# Single edits to a minibinder against a VapC family toxin

The target is a VapC family toxin from a type II toxin-antitoxin system of Alphaproteobacteria. The site lies near its N terminus, on helices and adjoining loops.

Target sequence: MILLDSHSLIWWVNRHAELSLKALAAIEAEHPGGEILISALTAWEIPALAQSGRLGLRMEPSAWLARIGALAEVRFIPVDNAIALQAATLPAPAPGPMPACILAATARHFGCPLVTANARLHAYPHIRTIW

Starting binder sequence: NPAEEDEETAAALILLLARYPATLELLGKSGGRYRLRLQVNGYVFEFEVSARVWRRVMRFLARAARTSPRQREMYERYKGQ

The site included target Trp12, Leu21, Lys22, Leu24, Ala25, Glu28 and Ala29 in helices, and Arg15, His16, Leu19 and His31 in loops. The 81-residue binder met it with its first helix, its third strand and two loops. All structures and binding changes were predicted computationally, and none was confirmed by measurement. Each variant was made from, and compared with, the best design so far.

## A64S

Mutant A64S was predicted to preserve target binding. Neither alanine nor serine at this position in the binder's second helix made steady contact with the target, so the added hydroxyl probably had little to act on. Ala64 was retained.

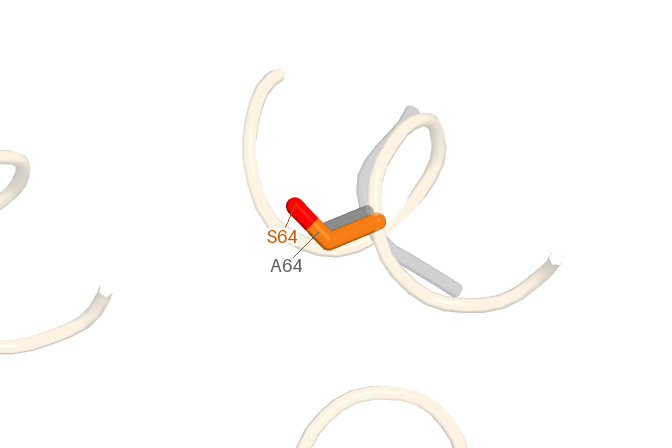
A64S, with no target residue near enough to draw; close-ups show old side chains in gray, new ones in orange and target residues in blue. Each close-up shows one of several predicted models, with close polar atoms joined by dashes; the text goes by what most predictions agree on, which may be fewer bonds.

## E8W

E8W in the binder was expected to lower affinity sharply. Glu8, in the first helix, formed a salt bridge with target Lys22. Tryptophan instead lay against Lys22, Ala25 and Ile130, while binder Ala12 lost touch with Lys22. The added nonpolar contact apparently could not replace the charge pair, and Glu8 stayed.

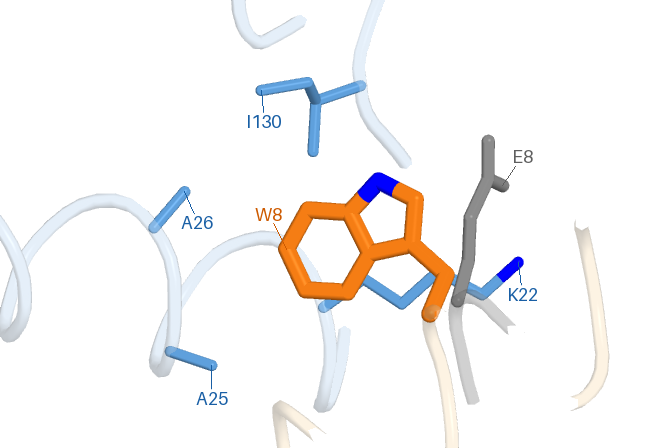
E8W with target Lys22, Ala25, Ala26 and Ile130.

## L15E

With L15E, predicted binding weakened greatly. Leu15, in the first helix, covered target Ala25 and Ala29, whereas the variant could not be placed reliably. A carboxylate probably suited these methyl groups poorly, especially near the acidic target Glu28. The edit was dropped.

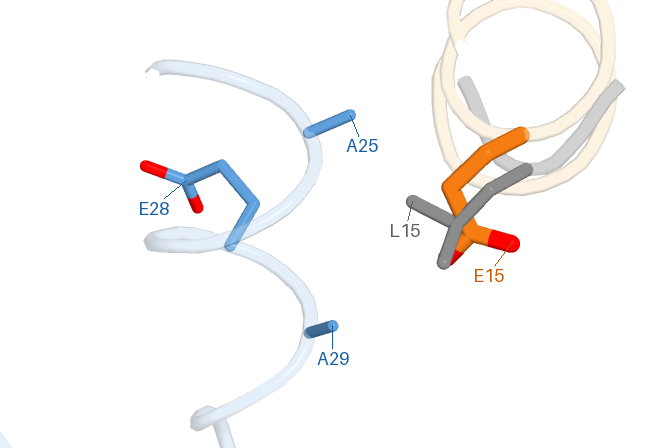
L15E with target Ala25, Glu28 and Ala29.

## G42W

Under G42W, computed affinity moved steeply downward. Gly42, in a binder loop, only grazed target Arg15, and the tryptophan variant had no dependable docked arrangement. The indole may have been too bulky, or the loop may have needed backbone angles most accessible to glycine. Gly42 was kept.

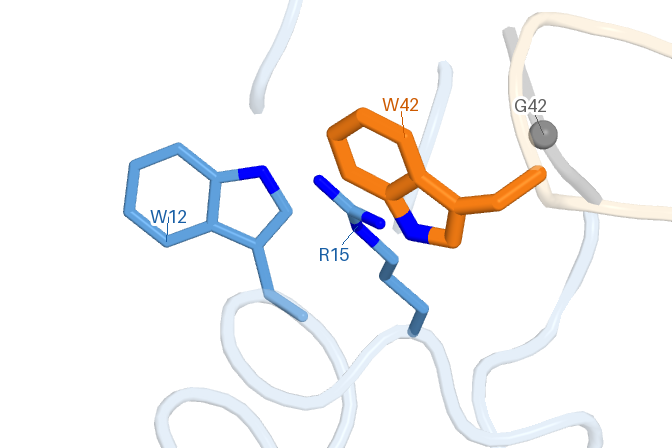
G42W with target Trp12 and Arg15.

## L13F

Relative to the best design so far, L13F gave a roughly equivalent binder in the prediction. Leu13, in the first helix, rested on target Leu21, which phenylalanine only brushed. Close packing from this position therefore seemed dispensable. Leu13 remained.

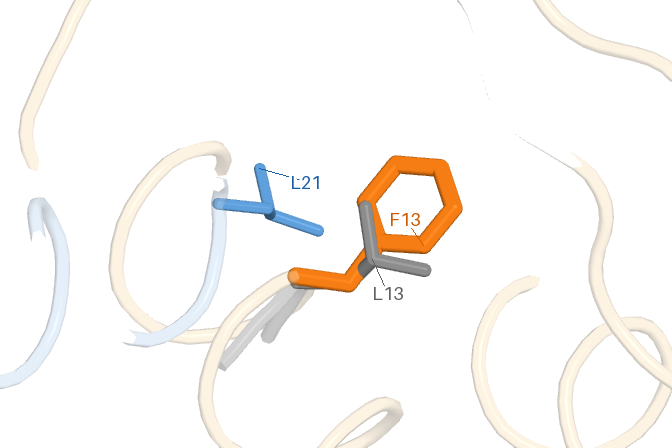
L13F with target Leu21.

## L16N

Carrying L16N, the binder was predicted to attach far less firmly. Leu16, in the first helix, sat among target Leu21, Leu24 and Ala25; with asparagine, the binding mode became uncertain. A polar amide probably could not replace leucine on this hydrophobic patch, and the edit was discarded.

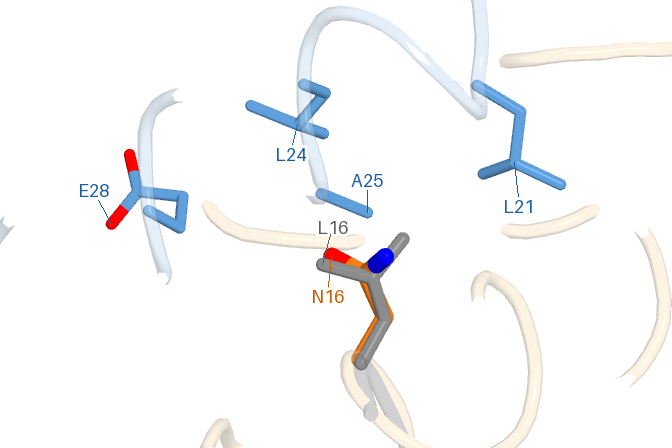
L16N with target Leu21, Leu24, Ala25 and Glu28.

## A12P

Mutant A12P showed diminished target binding in the model. Proline touched target Lys22 as alanine had, but binder Leu13 lost contact with target Leu21, and binder Leu15 with target Ala29. Proline lacks a backbone amide hydrogen and may have distorted the first helix, displacing these neighbors. Ala12 was retained.

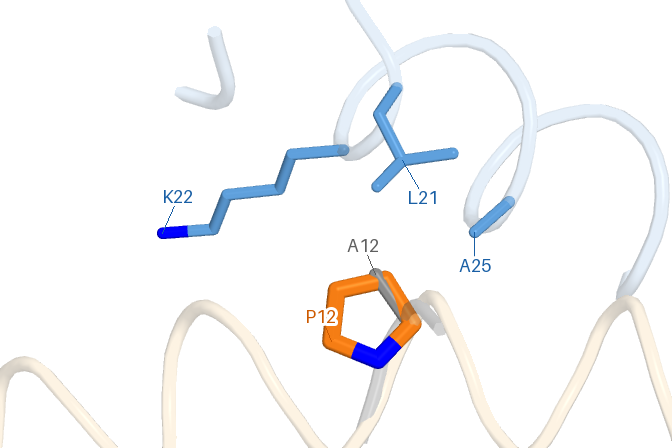
A12P with target Leu21, Lys22 and Ala25.

## F47M

F47M in the binder was expected to leave affinity essentially intact. Both side chains reached from the third strand to target Leu21, suggesting that a flexible hydrophobic chain could stand in for the ring. Binder Ala12 gained contact with target Leu21 and binder Leu16 with target Glu28, while binder Tyr43 left target His16. Phe47 stayed.

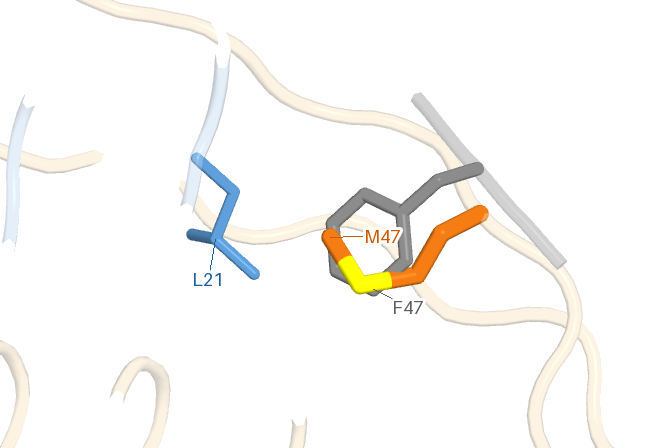
F47M with target Leu21.

## N41L

With N41L, predicted binding improved greatly. Asn41, in a binder loop, hydrogen-bonded to target Arg15 through both backbone and side chain. Leucine kept the backbone bond, gave up the other and settled against target Glu28. A close nonpolar fit, plausibly against the aliphatic part of that glutamate, appeared to be worth more than the lost bond. This variant became the best design so far.

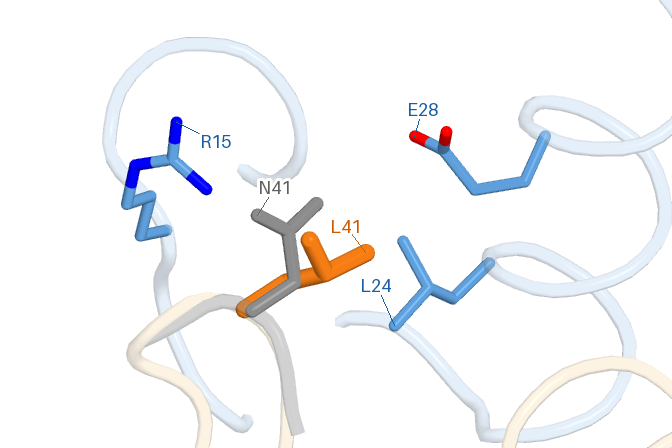
N41L with target Arg15, Leu24 and Glu28.

## E5D

Under E5D, computed affinity hardly moved. In the N41L design, Glu5 of the first helix formed a salt bridge with target Lys22, which the shorter aspartate scarcely reached. This bridge seemed to add little, perhaps because binder Glu8 already paired with that lysine. The edit was not adopted.

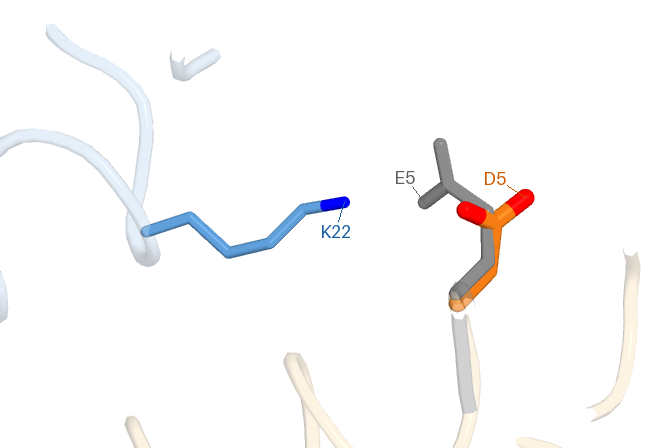
E5D with target Lys22.

## E8Y

Relative to the best design so far, E8Y made a much poorer predicted binder. The salt bridge to target Lys22 gave way to a glancing contact. Binder Leu16 also lost target Leu21, and binder Tyr43 lost target His16. As with tryptophan, the result suggested a need for the negative charge, although aromatic bulk may have contributed. Glu8 was kept.

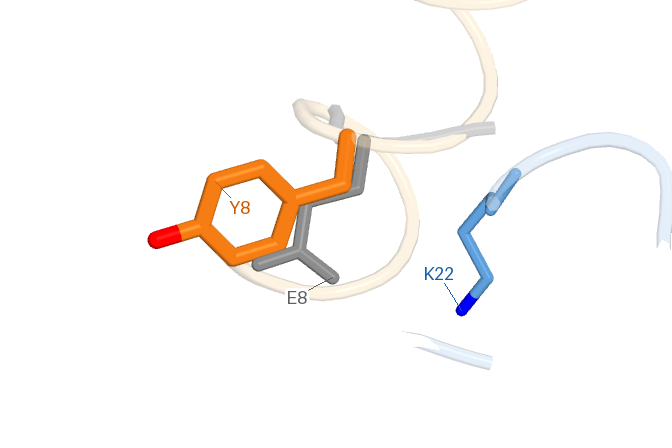
E8Y with target Lys22.

## L41Y

Carrying L41Y, the binder was expected to attach much less firmly. Tyrosine preserved the backbone hydrogen bond to target Arg15 and lay against both Arg15 and Glu28, while binder Leu15 gained contact with target Ala25. These contacts did not explain the loss; the rigid ring may simply have fitted less well. Leu41 remained.

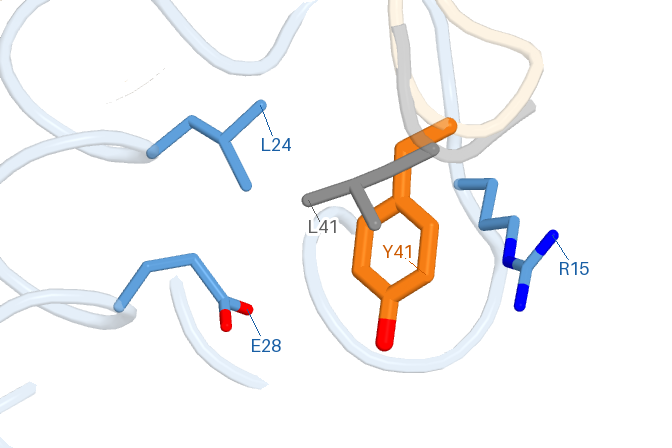
L41Y with target Arg15, Leu24 and Glu28.

## L41A

Mutant L41A had greatly diminished predicted binding. Alanine kept the backbone bond to target Arg15 but no longer reached Glu28, and binder Leu15 again picked up target Ala25. Together with the asparagine and tyrosine results, this pointed to a preference for a medium-sized aliphatic side chain. Leu41 was retained.

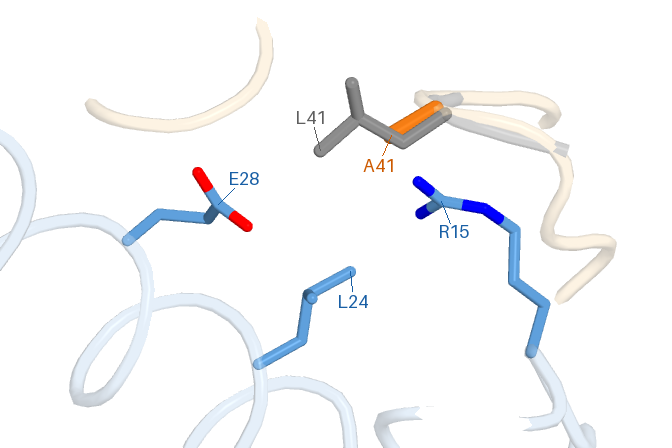
L41A with target Arg15, Leu24 and Glu28.

## R19F

R19F in the binder was expected to lower affinity substantially. Arg19, in the first helix, hydrogen-bonded to the backbone of target Glu28 and His31, and the variant yielded no trustworthy placement. A phenyl ring cannot donate such bonds, so the edit probably removed an anchor. It was discarded.

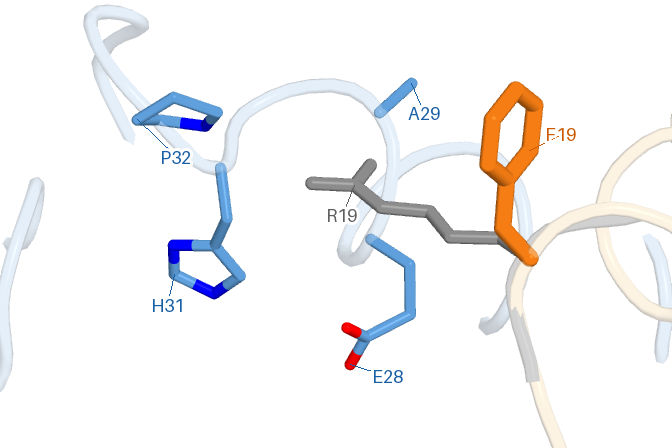
R19F, laid onto the earlier design's pose, with target Glu28, Ala29, His31 and Pro32.

## E5Q

With E5Q, modelled binding held about steady. Glutamine replaced the salt bridge to target Lys22 with a neutral hydrogen bond. Taken with E5D, this suggested that neither charge nor full reach was essential at binder position 5. Glu5 stayed.

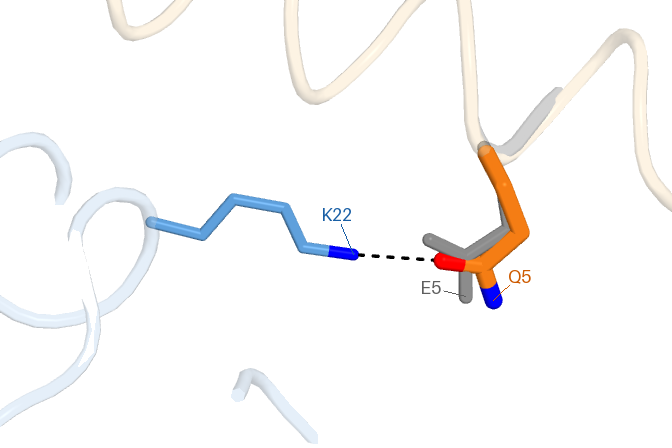
E5Q with target Lys22.

## F45L

Under F45L, predicted affinity moved upward. Phe45, in the third strand, lay against target Ser20, Leu21 and Leu24, whereas leucine touched target Ala17. Binder Leu16 exchanged target Leu21 for Glu28, and binder Tyr43 lost target His16. The contacts offered no clear reason for the gain, though a smaller side chain may have let the surfaces seat more comfortably. The edit was carried forward with N41L.

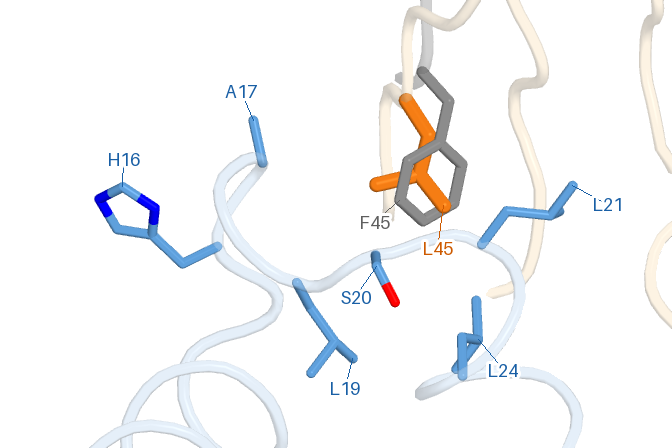
F45L with target His16, Ala17, Leu19, Ser20, Leu21 and Leu24.

## Y43R

Relative to the best design so far, Y43R gave a poorer binder in the prediction. Tyr43, in the third strand, hydrogen-bonded to the backbone of target Trp12 and nestled among Trp12, Arg15, Leu19 and Leu24. Arginine kept that bond but packed only against Arg15 and Leu24. Binder Leu41 lost its backbone bond to target Arg15, although binder Leu45 gained target Leu21. Reduced packing and a positive charge beside Arg15 were plausible causes. Tyr43 was kept.

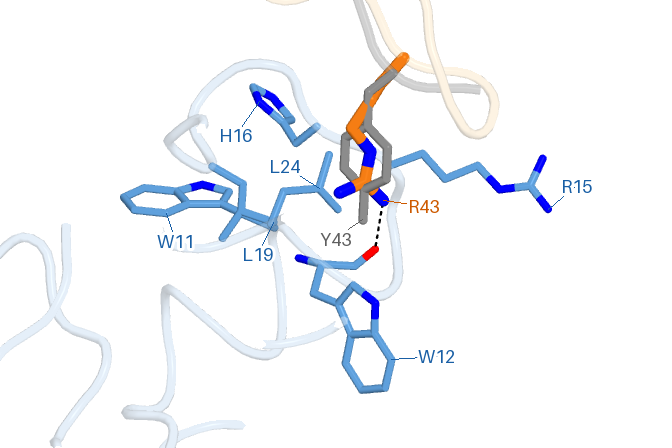
Y43R with target Trp11, Trp12, Arg15, His16, Leu19 and Leu24.

## L16P

Carrying L16P, the binder was predicted to attach far less firmly. Leu16 had contacted target Leu24, Ala25 and Glu28, and the proline variant could not be docked with confidence. Like asparagine, proline removed leucine's hydrophobic reach, and it probably also disturbed the helix. Leu16 remained.

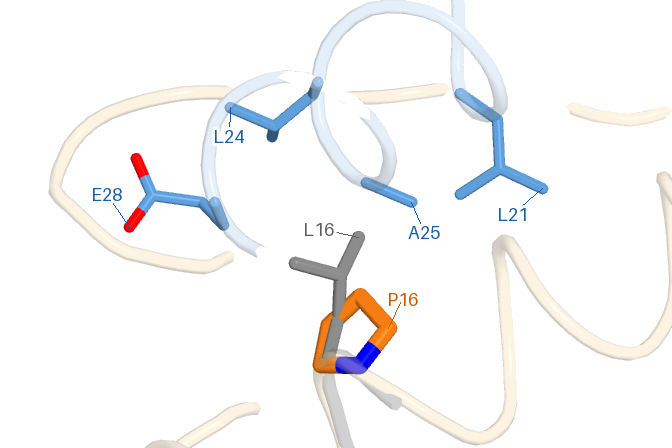
L16P, laid onto the earlier design's pose, with target Leu21, Leu24, Ala25 and Glu28.

## Final design

The best design overall was N41L+F45L. It had a confidently modelled interface and was predicted to bind far better than the starting design.

Final binder sequence: NPAEEDEETAAALILLLARYPATLELLGKSGGRYRLRLQVLGYVLEFEVSARVWRRVMRFLARAARTSPRQREMYERYKGQ

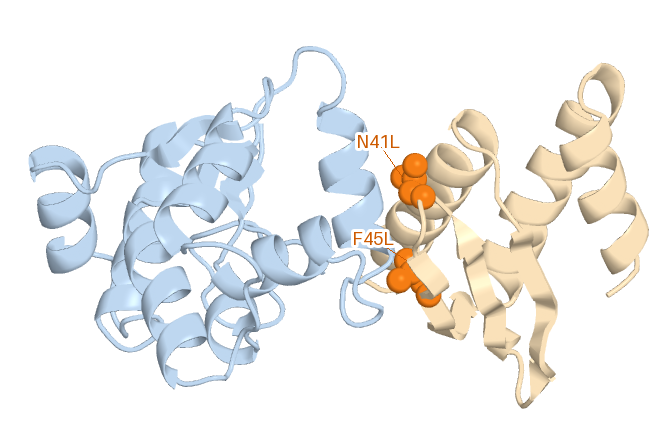
The final complex, with the target in pale blue, the binder in pale orange and the side chains changed from the start as orange spheres.

## What the target wants from a binder

The predictions favored an intact first helix with glutamate at binder position 8 for target Lys22, leucines at 15 and 16 for the nonpolar surface around target Leu24, Ala25 and Ala29, and arginine at 19 for the backbone of target Glu28 and His31. Binder Tyr20 also hydrogen-bonded to target Glu28 but was never varied.

In the binder's loop and third strand, they favored leucine at 41 against target Glu28, glycine at 42, tyrosine at 43 between target Trp12, Arg15, Leu19 and Leu24, and leucine over phenylalanine at 45. Binder positions 5, 13, 47 and 64 tolerated the conservative edits tried.

The predictions argued against proline at 12 or 16, charged or polar replacements for the leucines at 15 and 16, arginine at 43, alanine at 41, and aromatic rings at 8, 19, 41 or 42, even where a ring added contacts.